Side-chain swaps in a minibinder against YrdA

The target was the protein YrdA, and the binder was a helical miniprotein of 63 residues. All structures and binding outcomes reported here were computed, and none was measured.

Target sequence: MSANLRPYKDLFPQTGQRVMIDATSVAIGDVRMADDVSIWPLVAIRGDVNYVAIGARTNIQDGSVLHVTHKSSSNPQGNPLIIGEEVTVGHKVMLHGCTIGNRVLVGMGSILLDGVVVEDDVMIGAGSLVPQNKRLESGYLYFGNPVKQIRPLTEAERAGLLYSANNYVKWKNDYLDQENHTQP

Starting binder sequence: GMTLEELLEAIKTMSLEEKRELKEELFAALRHGENYSKKQQEDILQALQEVRRTIVEDVMNGQ

This is the structural model for those sequences.
Amino acid sequence: MSANLRPYKDLFPQTGQRVMIDATSVAIGDVRMADDVSIWPLVAIRGDVNYVAIGARTNIQDGSVLHVTHKSSSNPQGNPLIIGEEVTVGHKVMLHGCTIGNRVLVGMGSILLDGVVVEDDVMIGAGSLVPQNKRLESGYLYFGNPVKQIRPLTEAERAGLLYSANNYVKWKNDYLDQENHTQP
Amino acid sequence: GMTLEELLEAIKTMSLEEKRELKEELFAALRHGENYSKKQQEDILQALQEVRRTIVEDVMNGQ
């Protein structure tokens, strides 16, 4: 184990099988990561004032920050951070208290704010801002600050969502195999 | 019909397949949120979050 996993009170991160977490990344508290999830270098995930759940075969790329929304009188449940299966979260993405479906590409440098809901099969262009409580409909490309619905995804782009996730599973397996090869 | 509390309780006993179907229904409901009050929309979101959370847990446990 080369990851920095830490408790928050009595809550500790939980992982499924074949999960890769880079040694430079940190996960704190109630963070649940299903099978074949990969956490790339310099990622911060904090499940302290609410929980984080990450679905199978999802990759969280370098420099991304994942946090949650605390409970308050105006928002009694707060917002957990929930990420679906086969999601690609690009480099340096900020995810804060949002709900993301399956087969989503979050372009590098994007910001998704509290209460955002992204349906399955969505592409978000690099550097986009998705404002609080915005809902992104399945099958479209979204881009901008704030985001606009640009156009339907092409067949190639829809296939590319899954292709991206599968590539990262293969690449993180190389990292896991490399670690096993160098152990005594 | 079903209250939020009843739906959250029902999720506890759903199969993975049933949870995935419910997830799709809840996404569709939020897409058409103009048909619901603000409170109803918040309840639908909470149910969506819960069902997706339990899907993650089911997959972590070898589902």

The site spanned short strands and loops of the target, with nonpolar residues such as A53, I54, I82 and V117 and charged ones such as R32, E85, E119 and D120. The binder met it mainly through its second and third helices. Each trial made one swap in the best design so far, called the incumbent.

Trial 1 made L45K in the third helix, where the leucine only grazed target N79, T99 and V117. Applied to this binder, the swap was predicted to be highly detrimental to binding, and the starting design stayed. The variant could not be placed reliably on the target. A charge may be costly in this partly nonpolar spot, although no contacts were available to show it.

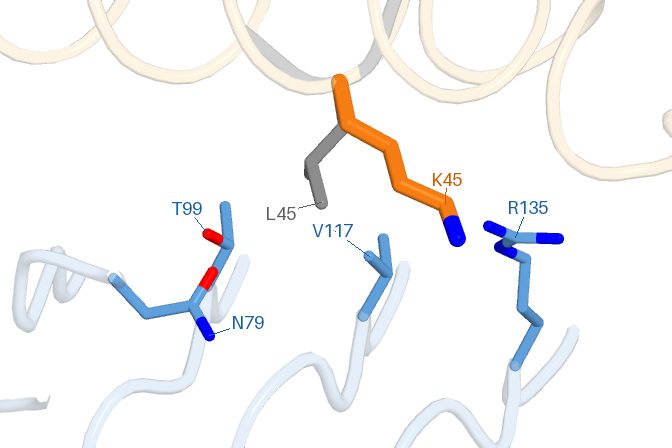
Binder swap L45K laid onto the earlier pose near target N79, T99, V117 and R135, with the old side chain gray, the new one orange and target residues blue. Only one of the repeated predictions is pictured each time, with dashes for its possible hydrogen bonds; the description keeps to bonds found in a majority of the models.

Trial 2 made E24K in the second helix, where the glutamate lay close to the like charge of target D120. The model indicated impaired binding, and the swap was dropped. The lysine made no lasting contact with the target. Reversing the charge thus produced no stable salt bridge, though the contacts did not explain why the result was worse.

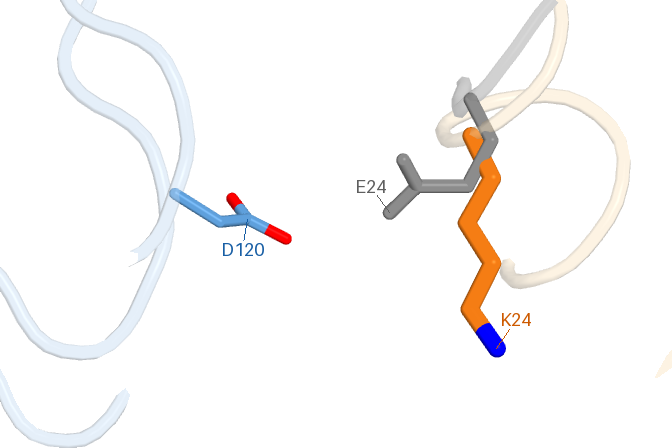
Binder swap E24K with target D120.

Trial 3 replaced the same glutamate beside target D120, this time by E24Q. The variant was expected to bind more avidly and became the incumbent. The glutamine formed a hydrogen bond to D120. Its amide probably removed the repulsion while keeping the length of glutamate, providing a hydrogen-bond donor at a distance that suited the aspartate better than lysine had.

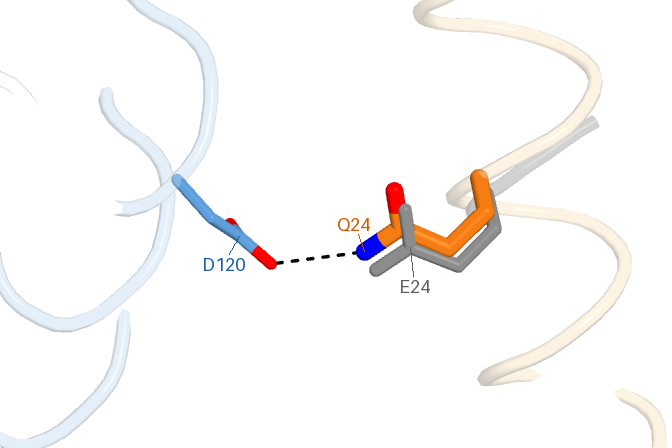
Binder swap E24Q with target D120.

Trial 4 made K23Q at the neighboring position, whose lysine formed a salt bridge with target D120. Predicted engagement with the target intensified, and the swap was carried forward. The glutamine merely brushed target N102, so the new contacts did not account for the gain. With binder Q24 already bonded to D120, the salt bridge may have been worth little.

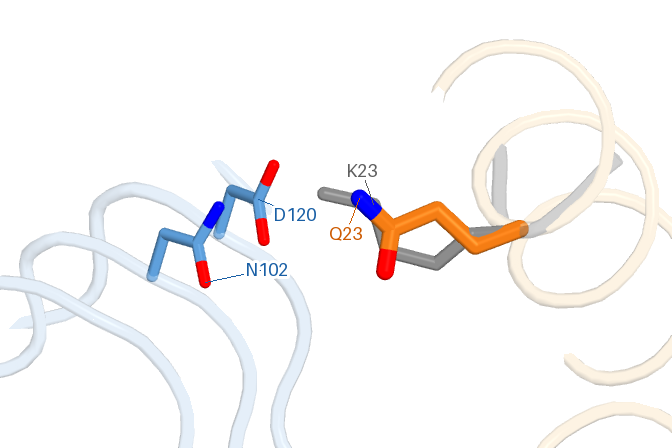
Binder swap K23Q with target N102 and D120.

Trial 5 applied L45K to the updated incumbent, in which the leucine still lay lightly against target N79, T99 and V117. Computed binding went down sharply, and the swap was rejected. Again no dependable pose emerged. The two glutamines in the second helix had apparently done nothing to make lysine acceptable here.

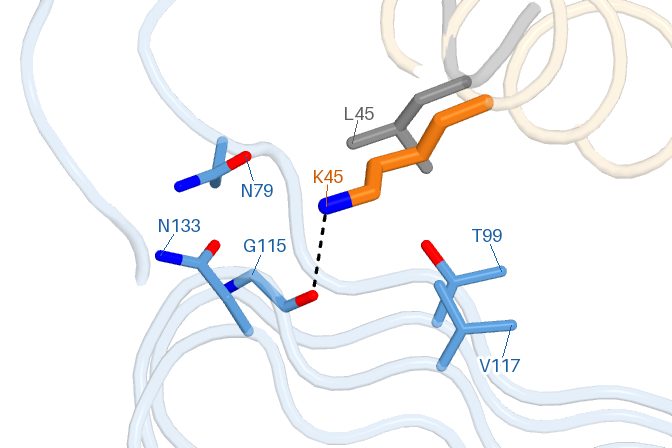
Binder swap L45K with target N79, T99, G115, V117 and N133.

Trial 6 made V59M near the end of the third helix, where the valine rested on target A34. The swap was predicted to be beneficial and joined the incumbent. The methionine packed against target A56, and its backbone formed a hydrogen bond with that of target D35. Binder G62 also gained a backbone hydrogen bond to D35, while binder R52 lost its packing on target I82. The longer, flexible side chain may have let the binder's tail settle along this target loop.

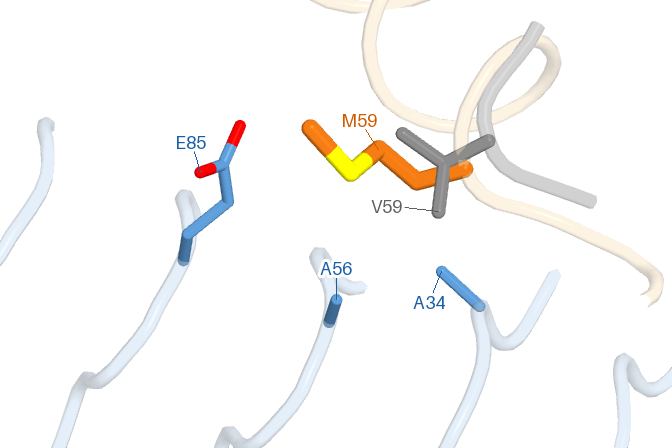
Binder swap V59M with target A34, A56 and E85.

Trial 7 made L45K in the design now carrying M59, again replacing a leucine in marginal contact with target N79, T99 and V117. The model returned severely impaired binding, and the incumbent was unchanged. This time the lysine formed a hydrogen bond to the backbone of target G115, and binder L30 gained a backbone hydrogen bond to target R135. These bonds presumably did not repay the cost of placing a charge beside V117.

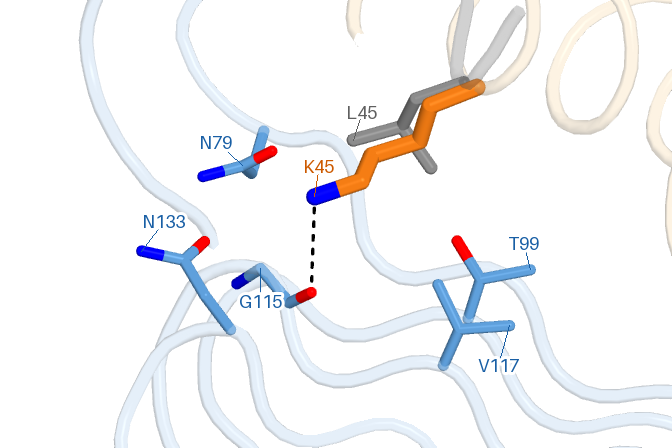
Binder swap L45K with target N79, T99, G115, V117 and N133.

Trial 8 made V56L in the third helix, where the valine packed on target R32, A53 and I54. The variant was expected to bind far less avidly than the incumbent and was discarded. The leucine kept A53 and I54 but left R32. Binder L30, L48 and R52 gained packing, whereas binder M59 lost its contacts with target D35 and A56, and the salt bridge from binder R20 to target E85 disappeared. Leucine branches farther from the backbone than valine, and that shape may have shifted the helix on the site.

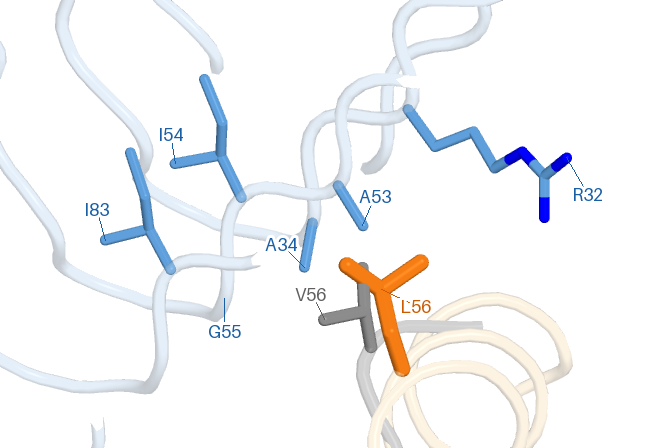
Binder swap V56L with target R32, A34, A53, I54, G55 and I83.

Trial 9 made G62K in the binder's tail, where the glycine had a backbone hydrogen bond to target D35. Predicted engagement remained about steady, so the incumbent stayed. The lysine only skimmed D35, forming neither that bond nor a salt bridge. The end of the chain was probably too mobile for this contact to matter much.

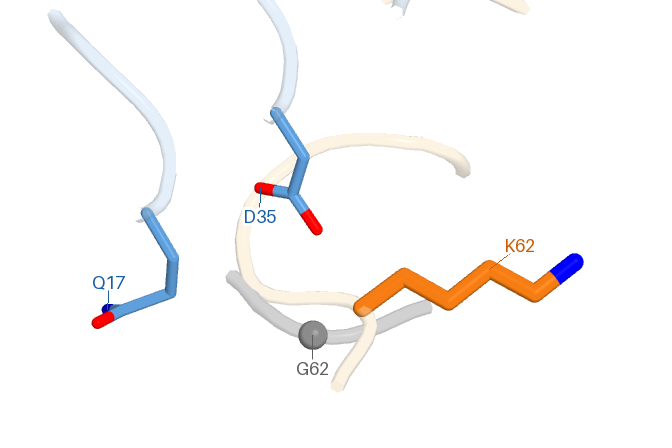
Binder swap G62K with target Q17 and D35.

Trial 10 made M60H just beyond the third helix, where the methionine lay across target Q14, T15, M33 and A34. Computed binding fell steeply, and the swap was not kept. The histidine found no stable contact. Binder L30 and L48 gained packing, but binder R20 lost target E85, binder R52 lost target G101 and binder V56 lost target R32. A rigid, polar ring seemed unable to follow the surface that methionine had covered, which may have loosened the wider interface.

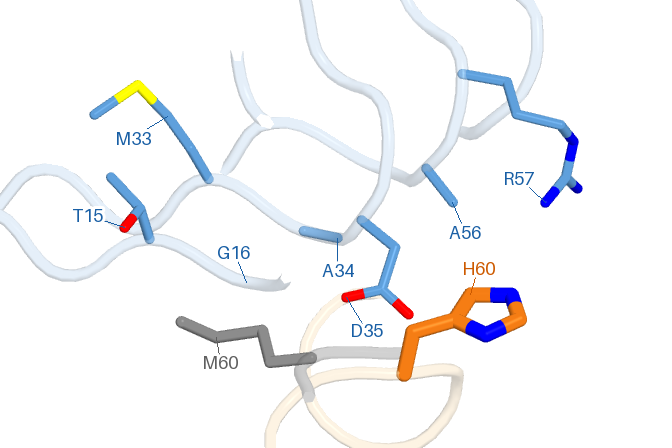
Binder swap M60H with target T15, G16, M33, A34, D35, A56 and R57.

Trial 11 made R31L in the second helix, where the arginine formed a salt bridge with target E119 and packed on target E137. The swap was predicted to be strongly detrimental and was rejected. The variant had no trustworthy pose, leaving it unclear whether the loss of arginine or the shape of leucine was responsible.

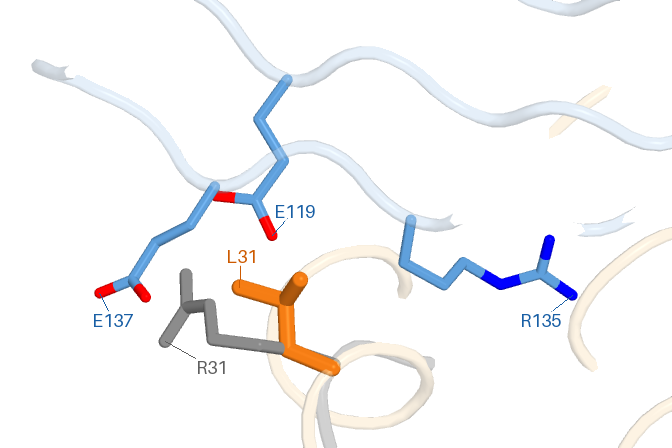
Binder swap R31L laid onto the earlier pose near target E119, R135 and E137.

Trial 12 made Q49L in the third helix, where the glutamine lay against target P80 and I82. The model gave greatly impaired binding, and glutamine was retained. No convincing pose was found. Although those neighbors were nonpolar, target T99 was also close, and the position may have needed an amide able to form hydrogen bonds as well as pack.

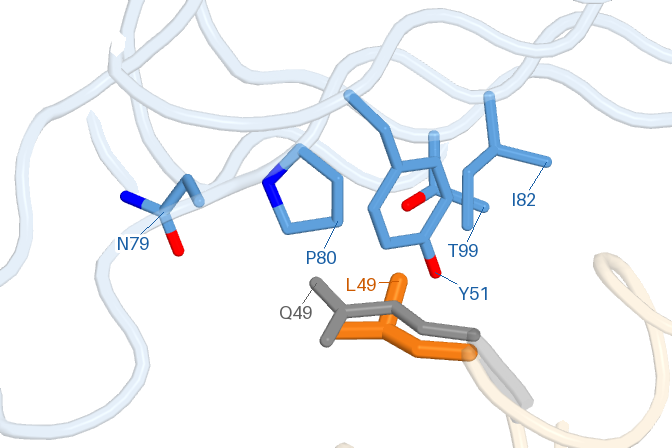
Binder swap Q49L with target Y51, N79, P80, I82 and T99.

Trial 13 made R31K, replacing the arginine that paired with target E119 and rested on target E137. The variant was expected to bind much less avidly, and the incumbent stood. The lysine packed on E137 and moved the salt bridge there from E119, while binder N61 gained a hydrogen bond to target Q17. Positive charge alone was evidently not enough, but these contacts did not explain so large a loss.

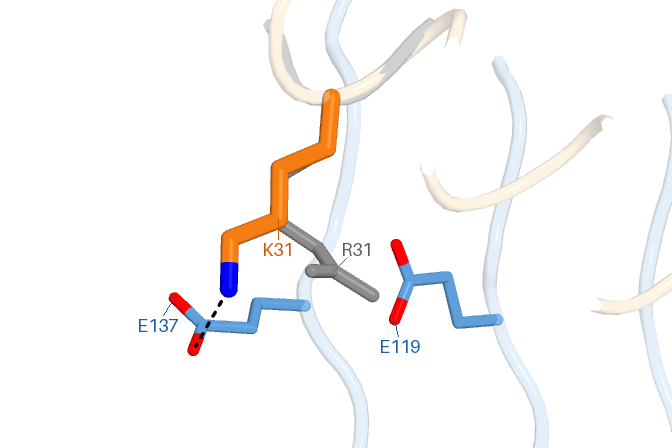
Binder swap R31K with target E119 and E137.

Trial 14 made R52M in the third helix, where the arginine packed on target G101 and formed a hydrogen bond to target N102. Predicted engagement intensified, and the variant became the incumbent. The methionine packed on target I82 and T99. In addition, binder F27 gained packing on target G101, binder L30 packed on target R135, and binder Q41 formed a hydrogen bond to R135. A flexible nonpolar chain probably suited the I82 surface better than a bulky charged one and let nearby residues close in.

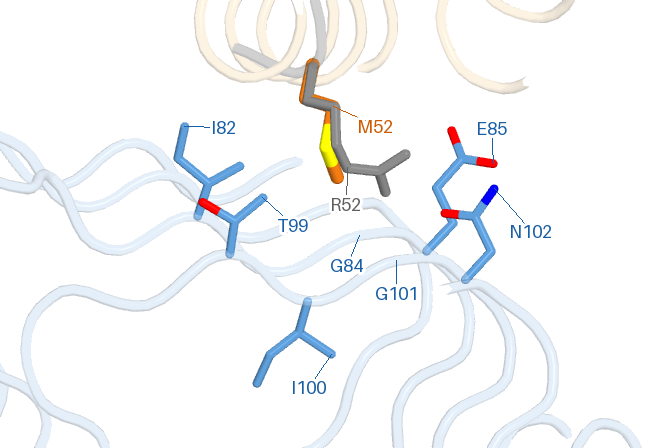
Binder swap R52M with target I82, G84, E85, T99, I100, G101 and N102.

Trial 15 made R31V, with the arginine still engaging target E119 and E137. Computed binding stayed about level, and the swap was not adopted. The valine packed on target E119, R135 and E137. Binder H32 gained a hydrogen bond to E119 and packing on E137, and binder F27 reached target T99. Meanwhile binder Q24 lost target D120, and binder L30 and Q41 lost R135. The salt bridge thus appeared replaceable, perhaps because a small side chain let H32 step in. Leucine and lysine had been tested before R52M, so the comparison with them was not direct.

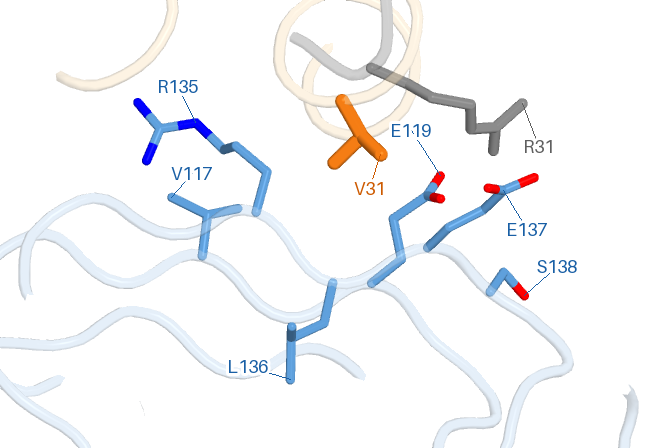
Binder swap R31V with target V117, E119, R135, L136, E137 and S138.

Trial 16 made L45F, replacing a leucine in faint contact with target T99 and V117. The swap was predicted to be roughly neutral, and leucine stayed. The ring packed on V117, but binder Q41 lost its hydrogen bond to target R135, and binder L48 and Q49 lost their packing and hydrogen bond, respectively, with T99. The position seemed to tolerate a nonpolar replacement better than a charged one, with the added packing offset by disturbance of its neighbors.

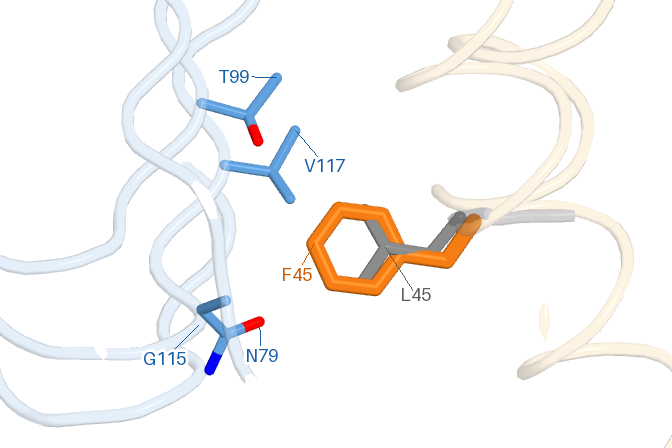
Binder swap L45F with target N79, T99, G115 and V117.

Trial 17 made V56I, where the valine sat on target R32, A53 and I54. The model showed essentially unaltered binding, and the incumbent was kept. The isoleucine held A53 and I54 and exchanged R32 for target G55. Binder Q41 lost its bond to target R135, and binder M60 lost contact with target G16. Since isoleucine and leucine both gave up R32, their different outcomes more likely reflected shape, as isoleucine shares valine's branch next to the backbone.

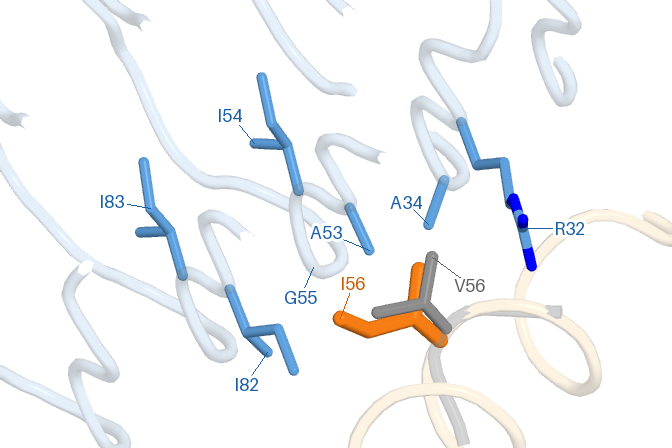
Binder swap V56I with target R32, A34, A53, I54, G55, I82 and I83.

The best design overall was K23Q/E24Q/R52M/V59M. It was predicted to bind far better than the starting design, with a confidently modelled interface.

Final binder sequence: GMTLEELLEAIKTMSLEEKRELQQELFAALRHGENYSKKQQEDILQALQEVMRTIVEDMMNGQ

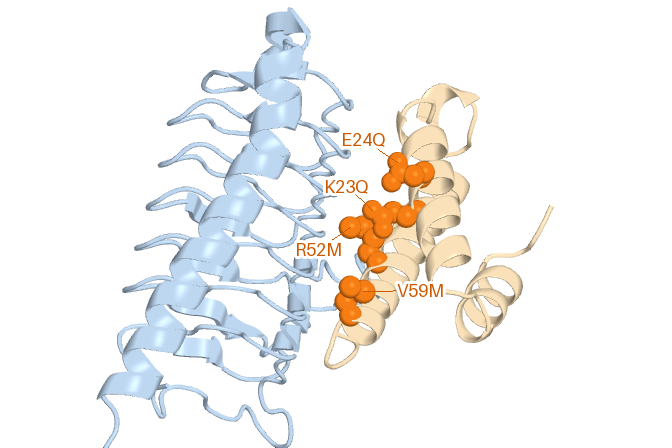
The whole final complex, with the target pale blue, the binder pale orange and the side chains that differ from the start as orange spheres.

Along the binder's third helix and tail, the predictions favored methionine at 52 against target I82 and T99, at 59 against target A56, and at 60 across target Q14, T15, M33 and A34. They favored valine or isoleucine at binder 56 over target A53 and I54, a nonpolar residue at binder 45 near target V117, and glutamine at binder 49, which in the final model packed on target P80 and I82 and bonded to T99.

On the binder's second helix, they favored neutral amides at 23 and 24, the latter bonding to target D120. Binder 31 accepted arginine, paired with target E119, or valine with rearranged contacts. Packing by binder F27, L30 and L48 and the salt bridges from binder R20 to target E85 and binder E57 to target R32 also featured in the final model, but were not tested by swaps.

The predictions argued against lysine at binder 24, 31 or 45, leucine at 31, 49 or 56, and histidine at 60. Overall they favored well-fitted nonpolar side chains and neutral hydrogen-bond donors over added positive charge, even beside the target's acidic residues.